# Mutating a minibinder against a CBS domain-containing protein

The target is a CBS domain-containing protein from Gammaproteobacteria.

Target sequence: MATQVKDIMSTEIISVTPDIGLDILEQELSQNFINGAPVIDNGKVVGVVSRADIIRQLNIEHTFAAAVYDYYEGAFLAYSQEDETNKLGAFVGGRMEHLTVKDIMNRSIKSISPELTITEAASLMMEYRVHRLLVIGEQLEGILSTTDYVRLCAEGNSTL

Starting minibinder: MDDDDDDDERIYNDIKFLRYYMKLLQYAIQMLKDDDLDDDEREELMELAPQIRRRISRILQRIQ

The two are predicted to dock like this:
């Protein structure tokens, strides 16, 4: 009998809402020892979000701030009007703290059946280039991740 | 023309950029402390943090 997704998936589903800030999101992921979570709004899965999404956004914000600063530096030398350059600093300064989960989450939800074999699910993870899949039967039943495969390998080879 | 007024406005704006870079660095460092961070994510943050630090240093040199 082949091992099924439901046999190794995580069934304790920790989720977040779309309106929480990124600092709260990172705290929830760390506190619960998970790398990502489904985003649920009024009982409906509206997306998925992970540390990779936070890191991607951090790179975007660094790149944007650097470009704006370099422009400000050149514009300040060319202009004598400080109001425009002062506004650039204030504009940049508010960006990260106003971002929420809905601003960075992936809205393309990929899911699998709990009866799928773990080999087939691993193939889908490779095809979709994702580290997590939602497991949906009649409802959201769990989350399958690469960590579940690592755990399976670490605990034993007799059930593969 | 009073150069001191122009310097005050420039320093004020630089301080706003400095605060933002420090917040970004704080995010990167806090995430690097996470035991669950995978190797690719750790490597990406390890590349990013020094870039943010160099920007901070550049601004600090201008403020003096």
């Amino acid at each position: 009998m082949a091992t099924q997704v439901k046999d190794i998936m995580s069934t304790e589903i920790i989720s977040v809402t779309p309106d929480i800030g990124l600092d709260i999101l990172e705290q929830e992921l760390s506190q619960n020892f998970i790398n990502g979570a489904p985003v649920i709004d009024n009982g409906k899965v509206v997306g998925v979000v992970s540390r990779a999404d936070i890191i991607r956004q951090l790179n975007i914000e660094h790149t944007f701030a650097a470009a704006v600063y370099d422009y400000y530096e050149g514009a300040f030398l060319a202009y004598s009007q400080e109001d425009e350059t002062n506004k650039l600093g204030a504009f940049v300064g508010g960006r990260m703290e106003h971002l929420t989960v809905k601003d960075i989450m992936n809205r393309s939800i990929k899911s699998i059946s709990p009866e799928l074999t773990i080999t087939e699910a691993a193939s889908l993870m490779m095809e979709y280039r994702v580290h997590r899949l939602l497991v949906i039967g009649e409802q959201l039943e769990g989350i399958l991740s690469t960590t579940d495969y690592v755990r399976l390998c670490a605990e034993g080879n007799s059930t593969l | 023309m009073d150069d001191d007024d122009d310097d005050d406005e420039r320093i004020y704006n630089d301080i706003k950029f400095l605060r933002y870079y420090m917040k970004l660095l704080q995010y990167a460092i806090q995430m690097l402390k996470d035991d669950d961070l995978d190797d690719d994510e750790r490597e990406e943050l390890m590349e990013l943090a020094p870039q943010i630090r160099r920007r901070i240093s550049r601004i600090l040199q201008r403020i003096q």

Every structure and binding effect described here is a computed prediction, and none has been measured.

## Step 1: glutamate 9 to lysine and lysine 16 to tyrosine

The starting binder has no reliable placement on the target, so Glu9 and Lys16, in its first helix, have no known partners. What does mutating both do?

Result: The pair is predicted to stabilize the complex and is carried forward. Lys9 meets the target's Asn86, while Tyr16 lies against target Gly89 and Ala90. Such small residues may leave room for a flat ring, but neither mutation can be credited alone.

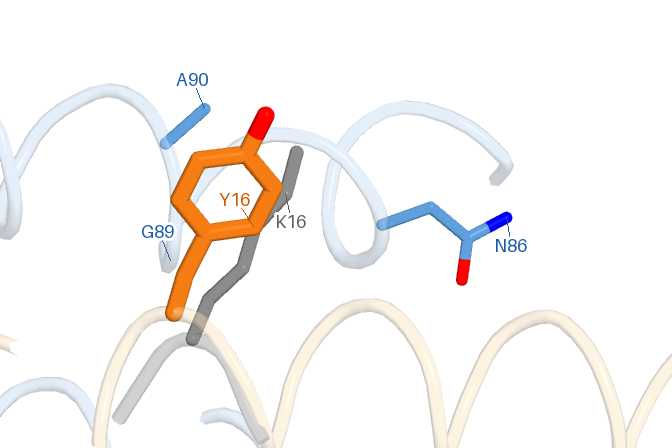
Lysine 16 to tyrosine near target Asn86, Gly89 and Ala90, with the old side chain gray, the new one orange and target residues blue. The close-ups each come from a single predicted structure, whose polar contacts are dashed; a bond that most other predictions lack is treated as absent in the text.

## Step 2: arginine 55 to glutamate

In the binder's second helix, Arg55 touches the target's Ala66 and forms a salt bridge with its Asp70. How does the opposite charge fare?

Result: The mutation is predicted to destabilize the complex and is dropped. The binder loses its clear placement, probably because an attraction to target Asp70 becomes a repulsion.

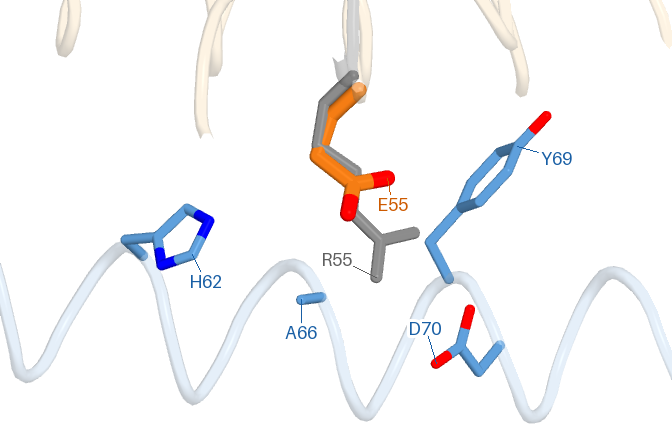
Arginine 55 to glutamate beside target Ala66 and Asp70.

## Step 3: glutamine 51 to lysine

Gln51, a turn away on the same helix, rests against the target's His62. Does a positive charge here matter?

Result: Predicted stability is essentially unchanged, and Gln51 stays. Lysine touches the same histidine, suggesting that either long, polar side chain can serve.

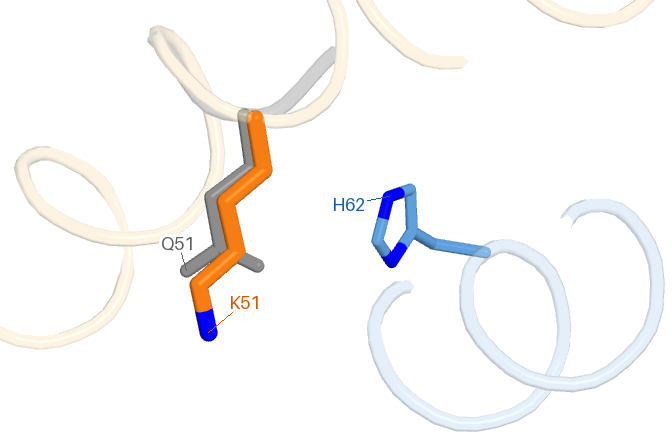
Glutamine 51 to lysine next to target His62.

## Step 4: tyrosine 20 to histidine

Tyr20, in the first helix, hydrogen-bonds to the target's Glu61 and also touches its Ala65, Val92, Gly93 and Met96. What happens with a smaller ring?

Result: Histidine is predicted to stabilize the complex greatly, giving a new best design so far. His20 stays against target Glu61, Val92 and Gly93, and now hydrogen-bonds to the Val92 backbone. Elsewhere, binder Asp34 reaches target Arg51, while binder Ile52 leaves target His62. The compact ring may fit better beside the target's backbone, letting the whole binder settle.

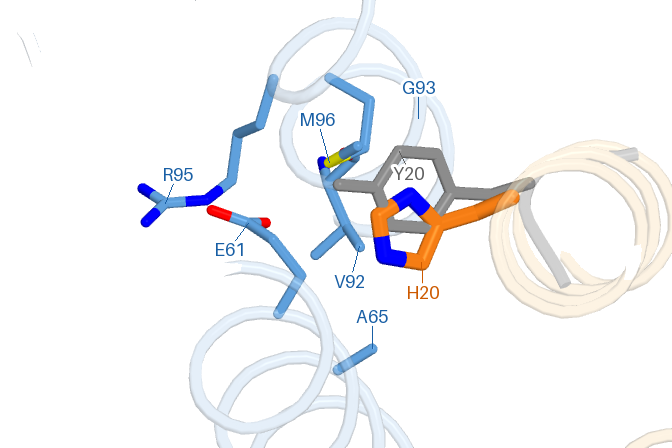
Tyrosine 20 to histidine among target Glu61, Ala65, Val92, Gly93 and Met96.

## Step 5: leucine 24 to tyrosine

A turn further along, the binder's Leu24 nestles among target Glu61, His62 and Met96. How does tyrosine compare?

Result: A large destabilization of the complex is predicted, so Leu24 remains. The variant has no dependable binding position. A space that suits leucine is probably too tight for a long, rigid ring with a hydroxyl tip.

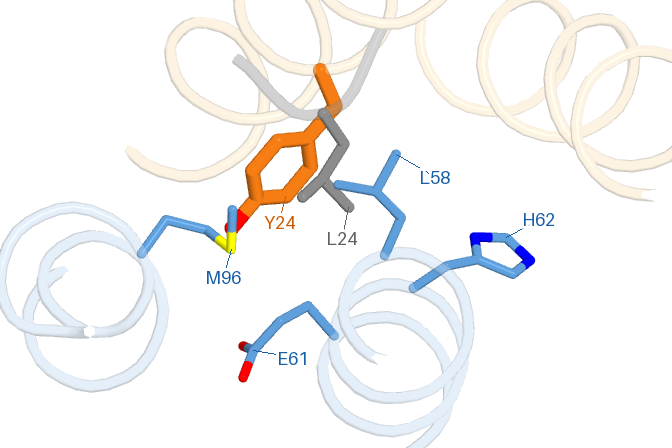
Leucine 24 to tyrosine, overlaid on the earlier design's pose, with target Leu58, Glu61, His62 and Met96.

## Step 6: arginine 10 to lysine

Early in the first helix, Arg10 touches the target's Phe76 and makes a backbone hydrogen bond to its Tyr72. Are the two basic residues interchangeable here?

Result: The swap is predicted to leave stability about the same, and it is not adopted. Lys10 still meets target Phe76. The bond to Tyr72 disappears, as does a salt bridge from binder Arg62 to target Glu73, so neither seems decisive in this design.

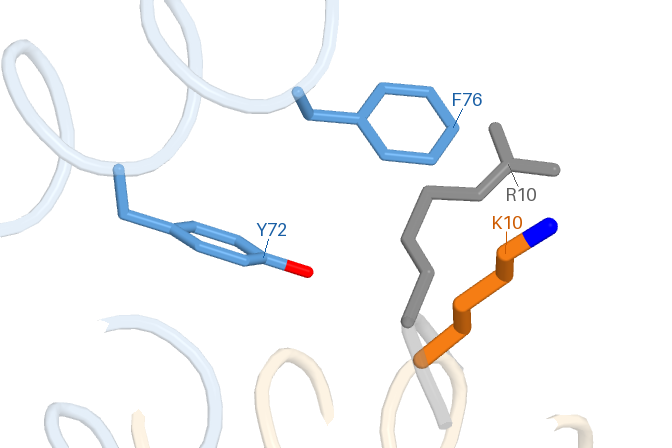
Arginine 10 to lysine near target Tyr72 and Phe76.

## Step 7: methionine 31 to arginine

Met31, late in the first helix, sits against the target's Glu26, Arg51, Ile54 and Ile55. What does arginine make of this mixed environment?

Result: Arginine is predicted to destabilize the complex severely and is discarded. No convincing arrangement of the two proteins emerges. Although target Glu26 offers an opposite charge, burying a cation beside the isoleucines and Arg51 likely costs more than it returns.

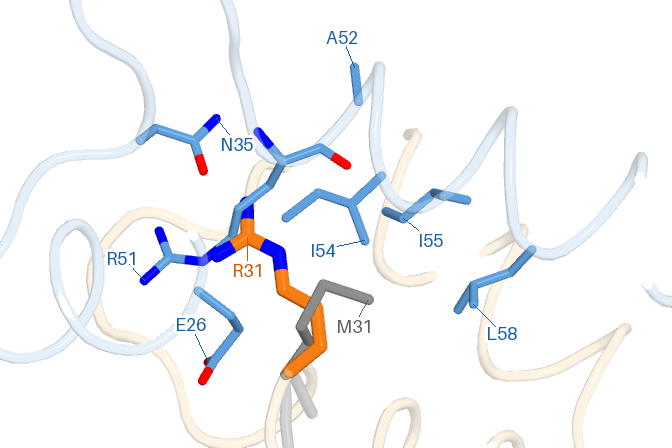
Methionine 31 to arginine, overlaid on the earlier design's pose, with target Glu26, Arg51, Ile54 and Ile55.

## Step 8: asparagine 13 to threonine

Asn13, in the first helix, touches target Tyr72 and Asn86 and hydrogen-bonds to the backbone of target Thr85 and Gly89. What changes with a short, branched alcohol?

Result: Threonine is predicted to stabilize the complex and joins the best design so far. It gives up those backbone bonds, instead touching target Thr85 and hydrogen-bonding to Asn86. Binder Phe17 shifts from target Leu88 to Ala65, binder Asp34 gains target Ser30, and binder Arg10 loses its bond to target Tyr72. The benefit may come from a subtle reseating of the helix.

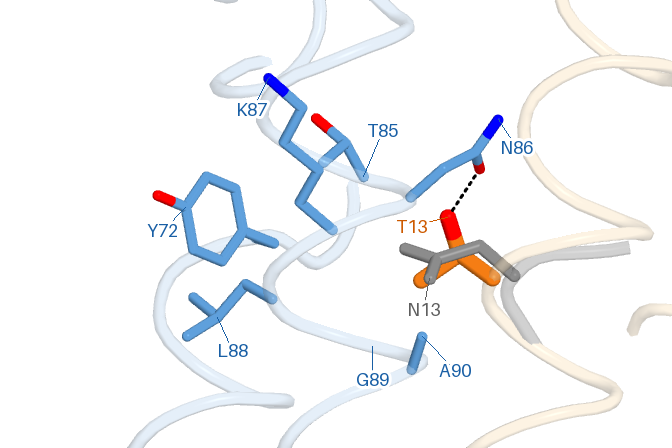
Asparagine 13 to threonine with target Tyr72, Thr85, Asn86 and Gly89.

## Step 9: glutamate 44 to glycine

Glu44, in the second helix, leans on the target's Ile55. What follows from removing its side chain?

Result: The complex is predicted to be strongly destabilized, and Glu44 is retained. Gly44 makes no lasting contact. Binder Asp34 also loses target Ser30 and Arg51, and binder Glu41 loses target Ala52. Glycine tends to loosen helices, which could explain why the losses spread.

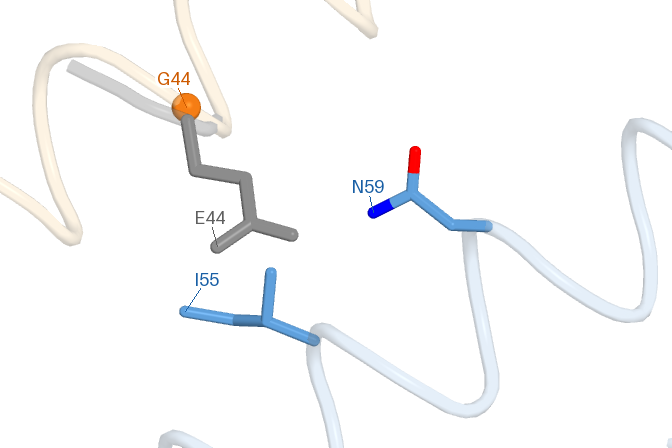
Glutamate 44 to glycine near target Ile55 and Asn59.

## Step 10: glutamate 41 to phenylalanine

Early in the second helix, Glu41 hydrogen-bonds to the target's Asn35 and touches its Ala52 and Ile55. How does an aromatic ring do here?

Result: Phenylalanine is predicted to destabilize the complex sharply and is set aside. It touches all those target residues, plus Arg51, but cannot make the hydrogen bond. Binder Asp34 also moves away from target Ser30 and Glu26. Bulk and the loss of negative charge near target Arg51 may outweigh the added contact.

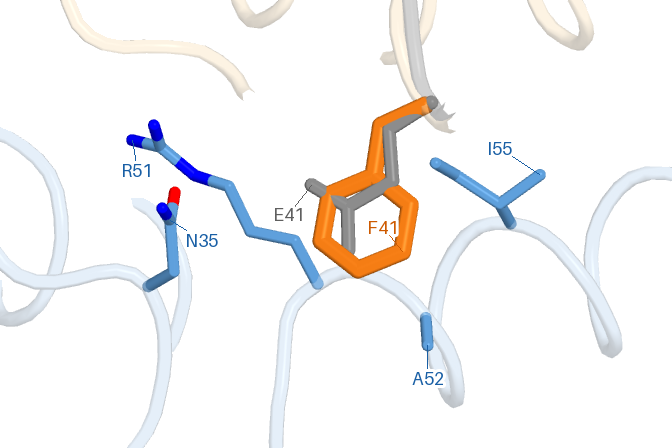
Glutamate 41 to phenylalanine beside target Asn35, Arg51, Ala52 and Ile55.

## Step 11: aspartate 34 to lysine

In the loop between the binder's helices, Asp34 forms a salt bridge with target Arg51 and hydrogen-bonds to target Ser30, but lies near the like-charged target Glu26. Which charge suits this spot?

Result: With lysine, the complex is predicted to be destabilized, so Asp34 stays. Lys34 keeps only the bond to Ser30. Binder Asp36 takes over the bridge to Arg51 but leaves target Phe33, and binder Glu41 loses target Asn35 and Ala52. Pairing with Arg51 from position 34 seems to matter more than avoiding Glu26.

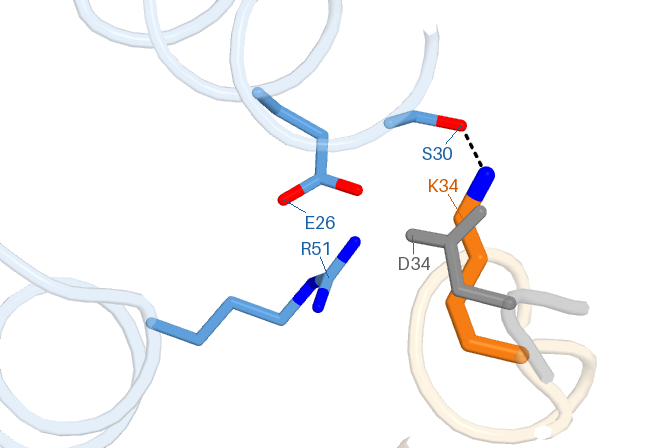
Aspartate 34 to lysine with target Glu26, Ser30 and Arg51.

## Step 12: leucine 48 to alanine

Leu48, midway along the second helix, fits against the target's Leu58, Asn59 and His62. What is the effect of trimming it to a methyl group?

Result: The trim is predicted to destabilize the complex greatly and is not kept. The binder no longer settles in a clear position, probably because alanine is too short to fill this patch.

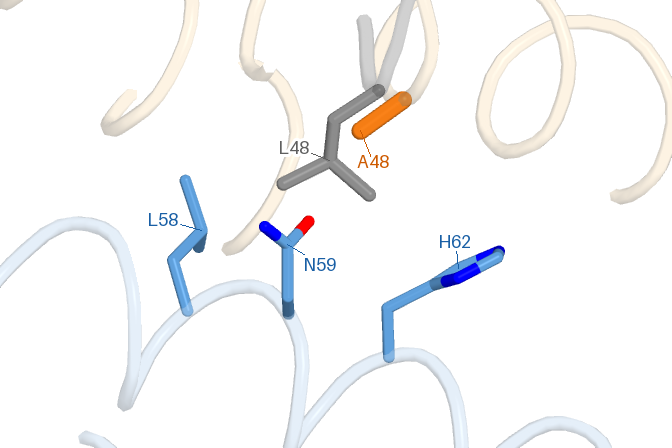
Leucine 48 to alanine facing target Leu58, Asn59 and His62.

## Step 13: leucine 48 to asparagine

Binder Leu48 still lies against target Leu58, Asn59 and His62. How does a polar side chain of similar shape compare?

Result: Here too a large destabilization is predicted, with no trustworthy placement, and leucine remains. Shape alone appears insufficient. The site likely needs a hydrophobic surface, and asparagine is also a poorer helix former.

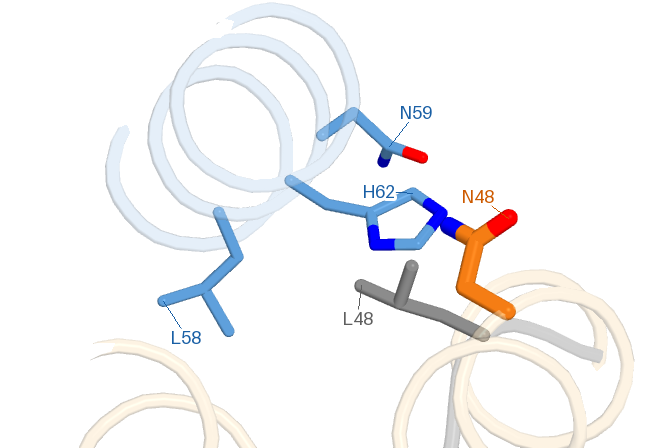
Leucine 48 to asparagine, overlaid on the earlier design's pose, with target Leu58, Asn59 and His62.

## Step 14: lysine 9 to arginine and leucine 48 to tyrosine

Binder Lys9 now touches the target's Glu82, while Leu48 keeps its contacts with target Leu58, Asn59 and His62. What do larger residues at both positions bring?

Result: Together they are predicted to destabilize the complex heavily, and both are dropped. The binder's position becomes uncertain. Since Arg9 preserves the charge and position 48 has already proved sensitive, an oversized tyrosine is the likelier cause, though this step cannot separate them.

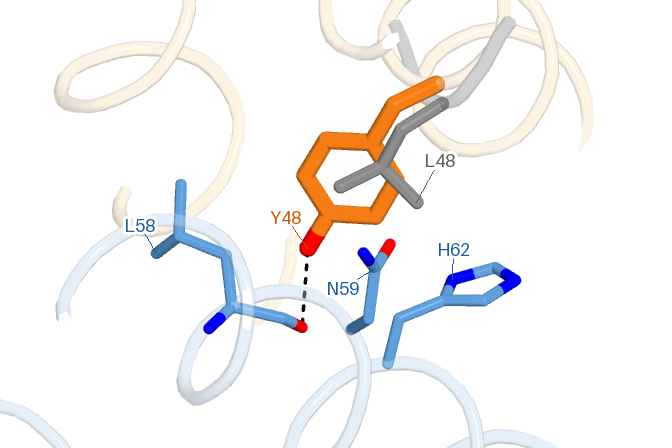
Leucine 48 to tyrosine beside target Leu58, Asn59 and His62.

## Step 15: glutamate 41 to aspartate

Binder Glu41 hydrogen-bonds to target Asn35 and rests on target Ala52 and Ile55. What does a shorter acid do?

Result: Aspartate is predicted to stabilize the complex and is carried forward. Asp41 keeps Ala52 and Ile55 but releases Asn35. That target residue now takes a backbone hydrogen bond from binder Asp36 and touches binder Asp38, while binder Asp34 slips off target Ser30. A compact acid may let the loop approach more closely, which also fits the outcome with bulky phenylalanine.

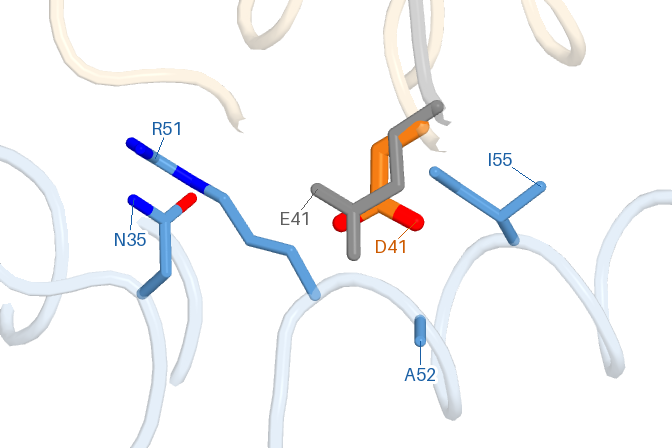
Glutamate 41 to aspartate near target Asn35, Arg51, Ala52 and Ile55.

## Step 16: aspartate 14 to tyrosine and arginine 62 to lysine

Asp14 in the binder's first helix and Arg62 in its second both touch and hydrogen-bond to the target's Tyr69. Arg62 also forms a salt bridge with target Glu73. What happens when both change?

Result: The double mutation is predicted to destabilize the complex greatly, and neither change is kept. No reliable placement survives. Disrupting the hydrogen bonds around target Tyr69 is a plausible cause, but either mutation, or both, could be responsible.

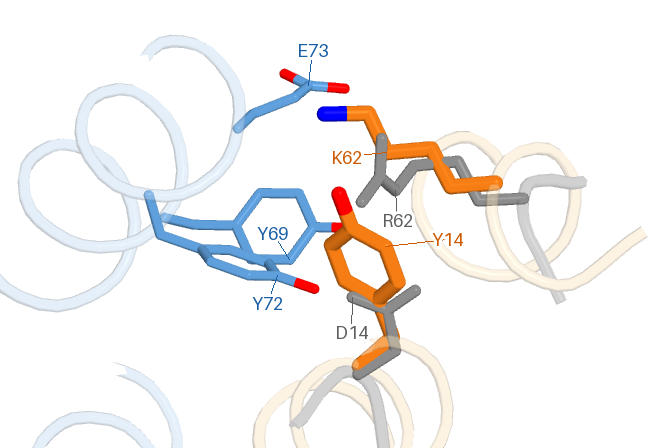
Aspartate 14 to tyrosine and arginine 62 to lysine, overlaid on the earlier design's pose, with target Tyr69, Tyr72 and Glu73.

## The best design overall

The design from step 15 comes out best, carrying Lys9, Thr13, Tyr16, His20 and Asp41. It is predicted to form a far more stable complex than the starting binder, with a well-defined interface.

Final minibinder: MDDDDDDDKRIYTDIYFLRHYMKLLQYAIQMLKDDDLDDDDREELMELAPQIRRRISRILQRIQ

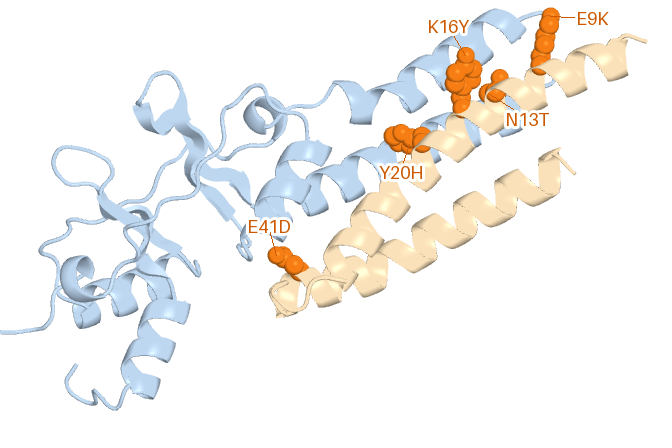
The whole final complex, with the target pale blue, the binder pale orange and the side chains that differ from the start as orange spheres.

## What this target wants from a binder

The predictions favor medium-sized hydrophobic side chains at the center: binder Leu24 and Leu48 around target Leu58 and His62, and binder Met31 against target Ile54 and Ile55. Binder Phe17, Tyr21 and Tyr27 extend this surface, though they were never mutated.

Along the target helix bearing Asn86 and Val92, the favored binder residues are compact hydrogen bonders, Thr13 and especially His20. Lys9 and Tyr16 help as a pair, with their separate contributions unknown.

At the edges, the predictions favor complementary charge. Binder Asp34 pairs with target Arg51, with a short acid nearby at binder position 41. Binder Arg55, Arg58 and Arg62 face target Asp70 and Glu73, and Asp14 and Arg62 together hold target Tyr69. Binder positions 10 and 51 tolerate lysine.

The changes to avoid in the binder, by these predictions, are bulky rings at 24, 41 and probably 48, a small or polar residue at 48, arginine at 31, glycine at 44, and reversed charges at 34 or 55.